Side-chain changes in a minibinder against a carboxypeptidase regulatory-like domain

A site that mixes greasy and polar surfaces asks a binder to do two things at once: shield the nonpolar groups from water, and find partners for the polar groups it covers along the way. The target here, a carboxypeptidase regulatory-like domain-containing protein from Planctomycetia, presented such a site, with largely hydrophobic strands bordered by loops carrying charges, prolines and exposed backbone.

The target sequence was: MIQRISRATVCIMLAGCLTTFTACSTKPSYQEVEIYPTSGSVTVKGEPAYGAVVILHPQGDVGMTKGNRVFAKVKEDGTFAMTTYITEDGAPAGEYLATVIWPLDPNARGPSPDRLRGKYATASQSDLTVMVEEGENQIPPWEL

The starting design, a helical minibinder of 64 residues, was: NEKIRIMIKFLREIIEFMEDYLDDLEKNGGGFDKEALIQYMVYLWEKYAILRDELRKLEKEDAQ

Predicted complex (target, then binder):
């Protein structure tokens, strides 16, 4: 029941949004907020978490418009830099909880299971705190 | 340039809708399906960032 309702809702909303948004002016305006370089690293049992996805979830209003996310993909050396608007440009100032999902096969042509088994997949259950301040931000290394 | 702007706007609308759907899944549970949705959404966020970077480059070239 929920799955069927969700599928129909997605189709209807997408069609409605396309028609309305292209045909008339909407109240929501897209605005960029100030962002600051933010980087870090992730290891699991001493190994770089290559291909992991890091998402920063704001714990208050950081001024971002809906549809933008603060995310990063972990590189082969275990480092990452946050993307908000363009590749590796940074994050808005504020306090965040981070989630981490580490796909089993980062080269798969689609989603693959989380090697962390969901331990860091939900922001409300995460203990990975990030504070972004004006200037350059280096998150202390995460050993998960 | 104009086509890229339209694509960016369209992609942003899709991303916003999917974010609402993901939030509902997180509240109601949804192990692998939630994690799979997040991986698809990251793909879209990467494309969004690439398109915006490309648009900025094209606008700079036009302005000389």
């Amino acid at each position: 029941m929920i799955q069927r309702i969700s599928r129909a809702t997605v189709c209807i909303m997408l069609a409605g949004c396309l028609t309305t948004f292209t045909a008339c002016s909407t109240k929501p305006s897209y605005q960029e907020v100030e962002i600051y370089p933010t980087s870090g690293s992730v290891t699991v049992k001493g190994e770089p978490a290559y291909g992991a996805v890091v998402i920063l979830h704001p714990q208050g209003d950081v001024g971002m418009t809906k549809g933008n996310r603060v995310f990063a993909k972990v590189k082969e050396d275990g480092t990452f830099a946050m993307t908000t608007y363009i590749t590796e440009d940074g994050a808005p100032a504020g306090e965040y909880l981070a989630t981490v999902i580490w796909p089993l096969d980062p080269n798969a042509r689609g989603p693959s299971p989380d090697r962390l088994r969901g331990k860091y997949a939900t922001a409300s259950q995460s203990d990975l705190t990030v504070m972004v301040e004006e200037g350059e931000n280096q998150i202390p290394p995460w050993e998960l | 340039n104009e086509k890229i702007r339209i694509m960016i706007k369209f992609l942003r609308e899709i991303i916003e809708f999917m974010e609402d759907y993901l939030d509902d899944l997180e509240k109601n549970g949804g192990g692998f399906d939630k994690e799979a949705l997040i991986q698809y959404m990251v793909y879209l966020w990467e494309k969004y960032a690439i398109l915006r970077d490309e648009l900025r480059k094209l606008e700079k070239e036009d302005a000389q």

All structures and outcomes described here were predicted by computer, and none was tested experimentally. Each design made one change to the template, meaning the best design so far, and was compared with it. The starting design was the first template.

The D33S variant's predicted grip on the target was looser than before. The binder's Asp33 sat in the loop between the helices and had no steady contact with the target, yet with serine there the binder could not be placed reliably. The contacts did not explain this loss, and the change was dropped.

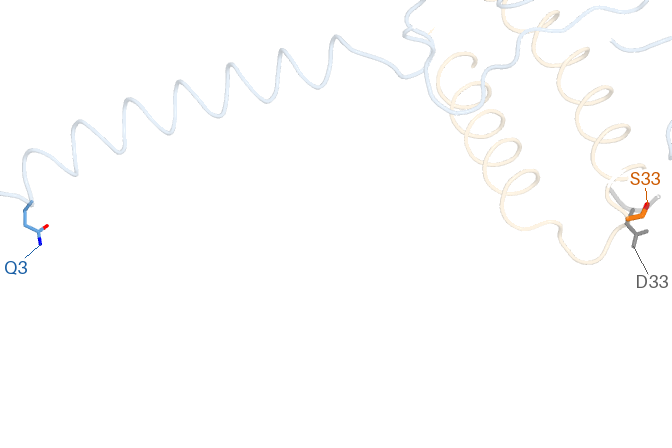
The D33S change near target Gln3, with the old side chain in gray, the new one in orange and the target in blue. These views use one predicted model apiece and draw its polar contacts as dashes; the discussion ignores those that don't recur across predictions.

D20W yielded a binder predicted to hold the target about as firmly as the template did. Asp20, on the first helix, had formed a salt bridge with target Lys66, whereas tryptophan lay against target Cys24. The binder shifted, parting its Glu19 from target Gly67 but gaining other contacts, including a salt bridge from its Glu26 to target Arg69. Gains and losses may have cancelled, and the template was kept.

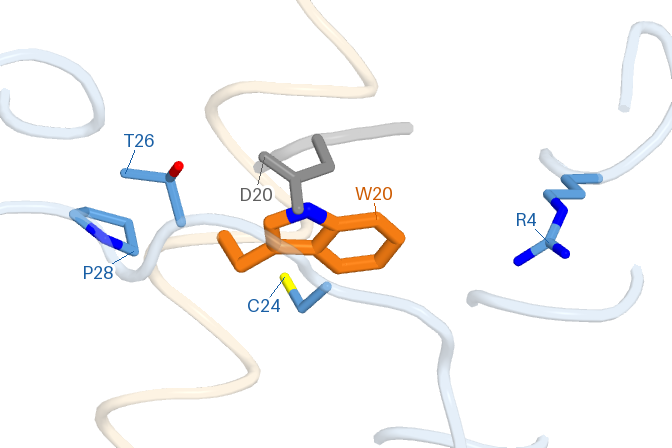
D20W with target Arg4, Cys24, Thr26 and Pro28, the old binder laid onto the new pose.

The Y40F variant was expected to bind more weakly than the template. Tyr40, on the second helix, rested against target Pro111, a common pairing of aromatic and proline rings. Phenylalanine removed only the hydroxyl, but the binding arrangement became uncertain. The hydroxyl may therefore have mattered, although it had no evident partner on the target.

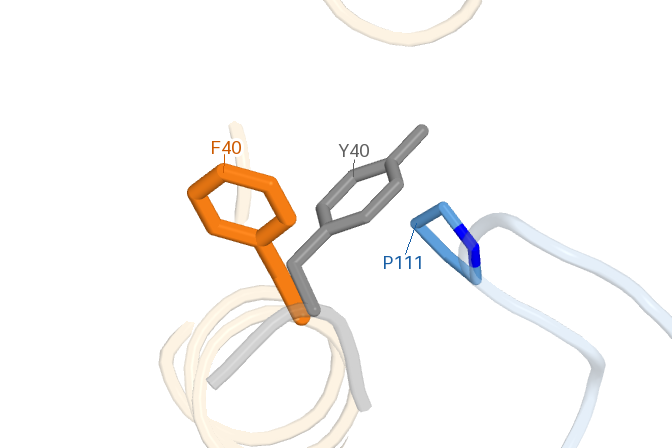
Y40F beside target Pro111.

When the binder took on Y40V, its predicted engagement was impaired. No dependable placement emerged with valine, which lacks both the ring that met target Pro111 and the hydroxyl. Tyrosine stayed.

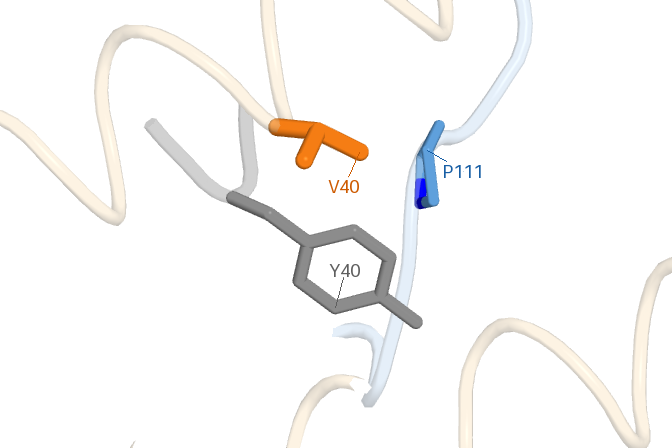
Y40V beside target Pro111.

What W45I did to modelled binding was weaken it. Trp45, on the second helix, spanned target Ile55, Arg69 and Phe71, and with isoleucine the binder had no well-defined position. A broad indole can cover hydrophobic groups while lying along an arginine, a combination that a smaller aliphatic side chain probably could not supply.

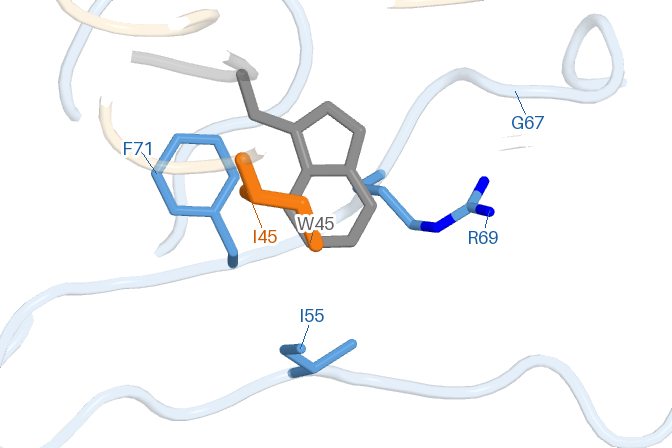
W45I with target Ile55, Gly67, Arg69 and Phe71.

The A49R variant's computed grip was looser than the template's. Ala49, on the second helix, tucked its methyl group against target Ile86. Arginine left the complex uncertain, plausibly because a long, charged side chain fitted poorly at a close nonpolar contact.

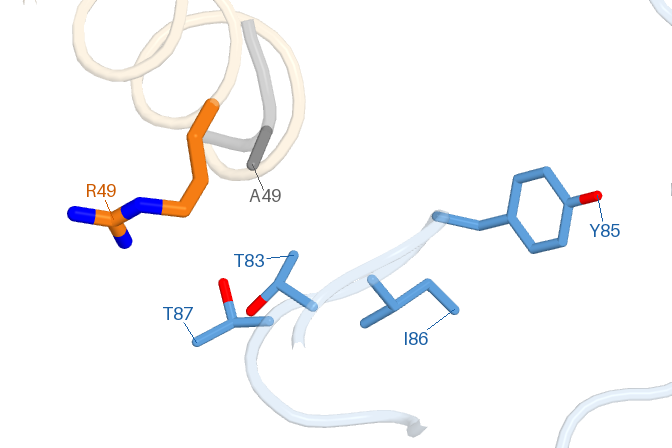
A49R with target Thr83, Tyr85, Ile86 and Thr87.

E19L yielded a binder predicted to hold on less firmly. Glu19, on the first helix, had hydrogen bonded to the backbone of target Gly67 and formed a salt bridge with target Arg69. Leucine can do neither, which may be why the variant could not be positioned with confidence.

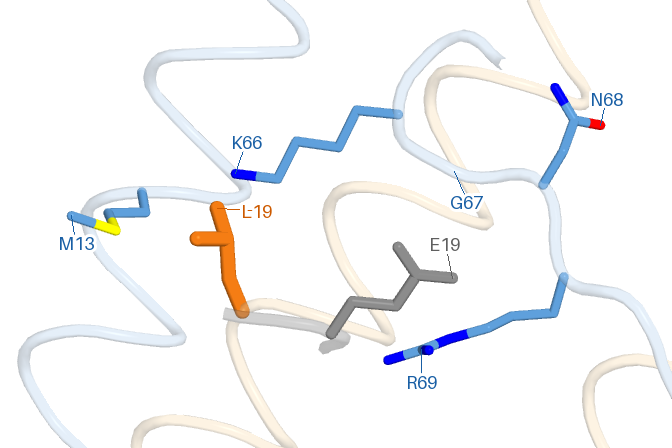
E19L laid onto the earlier design's pose, with target Met13, Lys66, Gly67, Asn68 and Arg69.

The Y40L variant was expected to show weaker binding than the template. Tyrosine's contact with target Pro111 again gave way to an unreliable placement. Since phenylalanine, valine and leucine all fell short, hydrophobicity alone seemed insufficient at this position.

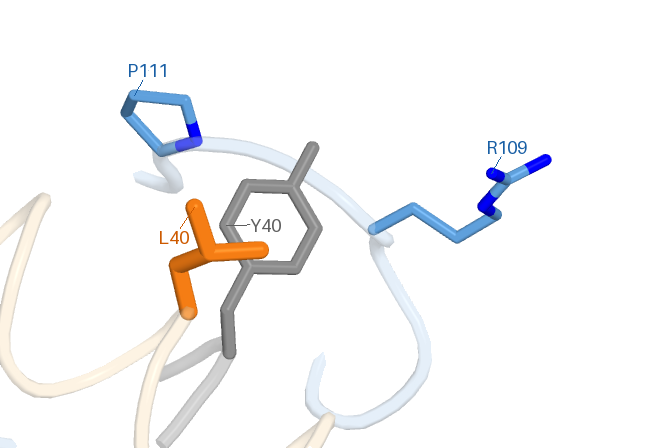
Y40L with target Arg109 and Pro111.

With Y21N, the binder's modelled engagement suffered. Tyr21, on the first helix, made no lasting target contact, so the contacts offered no reason why asparagine left the pose in doubt. An effect on the binder's own fold was possible, as asparagine is a poor helix former.

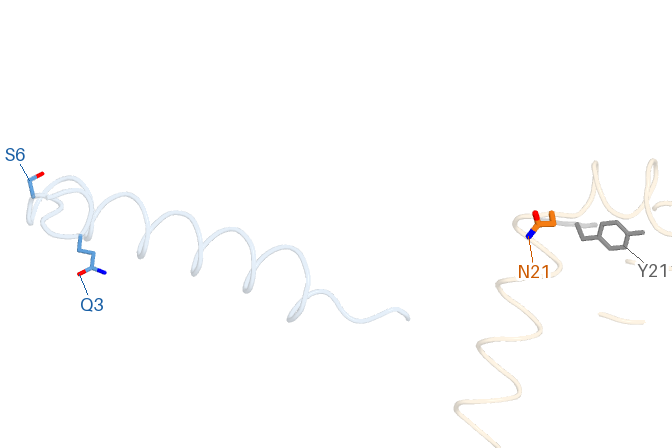
Y21N with target Gln3 and Ser6.

The predicted effect of E46K was to weaken binding. Glu46, on the second helix, lay against target Phe71 and Lys73 and formed a salt bridge with that lysine. Reversing the charge presumably turned attraction into repulsion, and no trustworthy complex resulted.

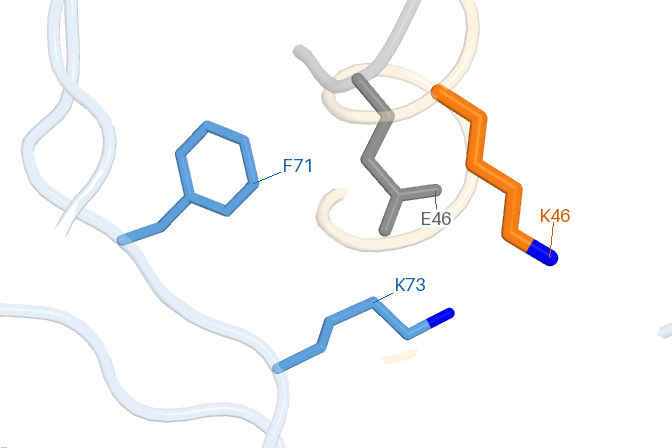
E46K laid onto the earlier design's pose, with target Phe71 and Lys73.

The E46F variant's predicted grip was also looser. Phenylalanine could in principle have stacked with target Phe71, but the binder found no clear position. Both replacements removed the carboxylate, suggesting that pairing with target Lys73 was what counted. The starting design remained the template.

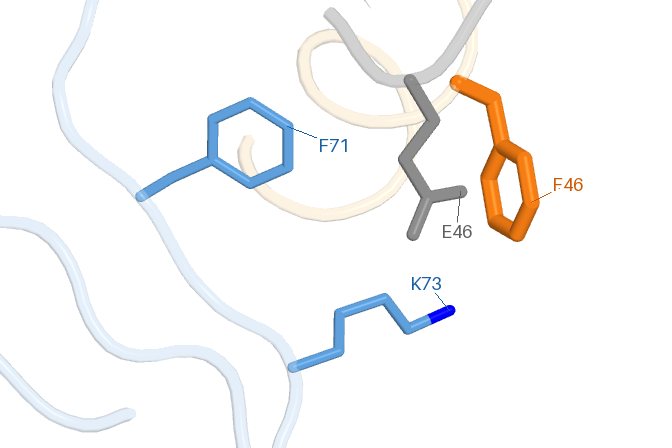
E46F laid onto the earlier design's pose, with target Phe71 and Lys73.

R12K yielded a binder predicted to grip the target more firmly. Arg12, on the first helix, had leaned on target Tyr30, while lysine only grazed target Lys66. The charge was unchanged, and the contacts did not account for the gain. This design became the template.

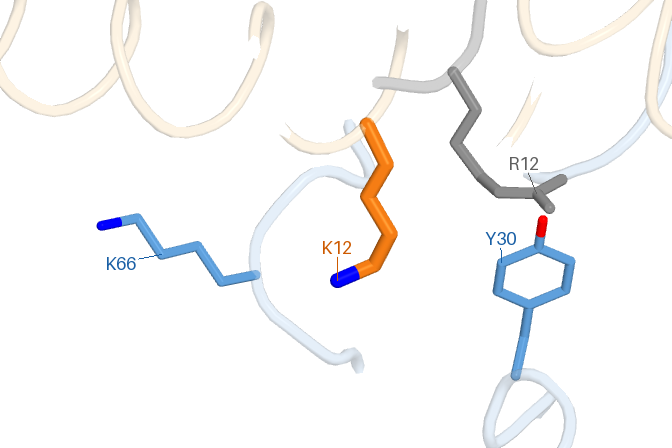
R12K with target Tyr30 and Lys66.

The D53Q variant was expected to bind about on par with the template. Aspartate and glutamine at this second-helix position both rested on target Ile86, so that contact apparently did not need a charge. The binder shifted, and its Glu19 lost the hydrogen bond to target Gly67 while coming against target Tyr30. The change was not carried forward.

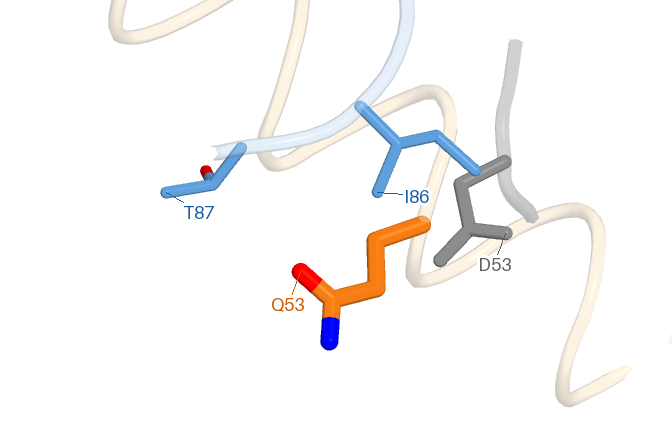
D53Q with target Ile86 and Thr87.

When the binder took on Y48K, its predicted engagement was greatly enhanced. Tyr48, on the second helix, had only brushed target Tyr30, Gly67 and Asn68. Lysine formed hydrogen bonds to the Gly67 backbone and to Asn68, probably because its flexible chain could deliver a donor group to oxygens that the rigid ring served poorly. The binder also resettled: Glu19 traded its hydrogen bond to target Gly67 for one to Asn68, while binder Leu22 and Asp23 met target Gly67 and Lys66, respectively. The new template carried both R12K and Y48K.

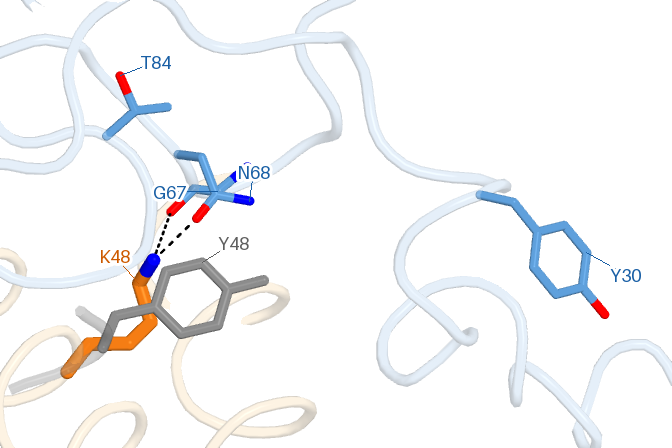
Y48K with target Tyr30, Gly67, Asn68 and Thr84.

What R56V did to computed binding was strengthen it. Arg56, toward the end of the second helix, had lain against target Ile86, whereas valine met the ring of target Tyr30. Nearby, binder Arg52 also reached Tyr30 and hydrogen bonded to the backbone of target Tyr85, and binder Asp53 bonded to the backbone of target Thr87. The compact, nonpolar side chain may have let its neighbours settle against that loop. R56V joined the template.

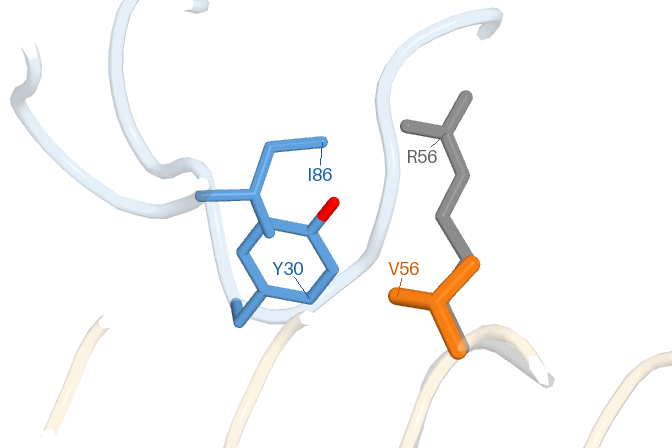
R56V with target Tyr30 and Ile86.

The W45R variant's predicted grip was far looser than before. Arginine still touched target Arg69 and Phe71 and even added a hydrogen bond to the backbone of target Gly67, but it lost target Ile55 and put a positive charge beside Arg69. Repulsion probably contributed, although uncharged isoleucine had also done worse here, which pointed to the value of the indole itself. Tryptophan was retained.

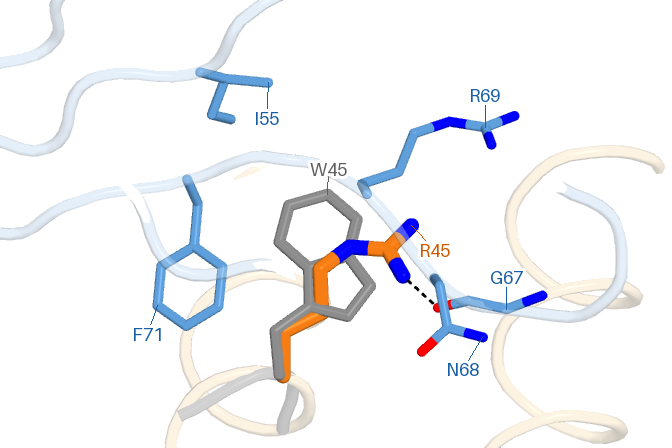
W45R with target Ile55, Gly67, Asn68, Arg69 and Phe71.

E26W yielded a binder predicted to hold about as firmly as the template. Glu26, on the first helix, had formed a salt bridge with target Arg69, and tryptophan instead lay against that arginine and target His57. Elsewhere the binder gained packing on target Ile55 and Pro103, but its Asp20 and Asp23 left target Lys66, and its Glu35 approached the like charge of target Asp114. The exchange appeared roughly even, and the template was kept.

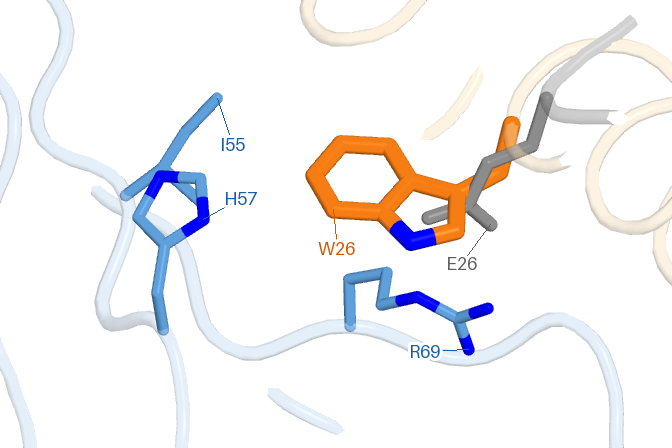
E26W with target Ile55, His57 and Arg69.

The best design overall carried R12K, Y48K and R56V. It was predicted to bind far better than the starting design, and its interface was modelled with confidence.

Its sequence was: NEKIRIMIKFLKEIIEFMEDYLDDLEKNGGGFDKEALIQYMVYLWEKKAILRDELVKLEKEDAQ

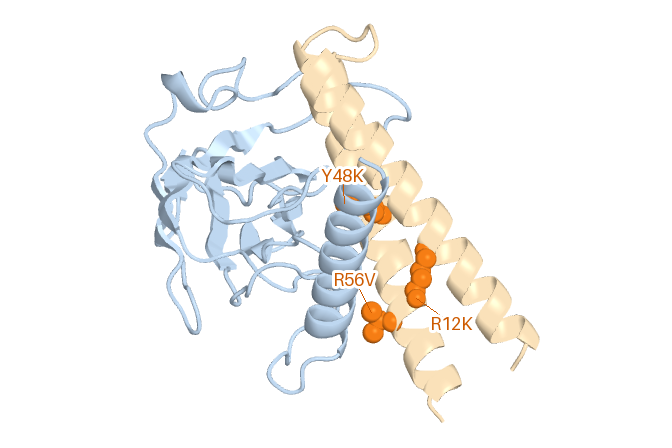
The whole final complex, with the target in pale blue, the binder in pale orange and the side chains changed by R12K, Y48K and R56V as orange spheres.

Taken together, the predictions favored a second helix that covered the target's hydrophobic patches. Binder Trp45 lay across target Ile55, Arg69 and Phe71, supported by binder Ile38 and Val42 on the strands and by a small Ala49 against target Ile86. Around this core they favored well-matched polar groups: an acid at binder position 46 for target Lys73, lysine at 48 for target Gly67 and Asn68, and glutamate at 19 for the same loop. Valine at 56 suited target Tyr30, with binder Arg52 and Asp53 bonding to nearby target backbone. Lysine was preferred to arginine at 12 for no evident reason, while positions 20, 26 and 53 each tolerated the one replacement tried.

The predictions disfavored shrinking or charging binder position 45, removing the acid at 19 or 46, and putting a bulky, charged residue at 49. In the starting design they also disfavored the replacements tried for binder Tyr40, Tyr21 and Asp33, the last two a reminder that a residue without a steady target contact was not necessarily free to change.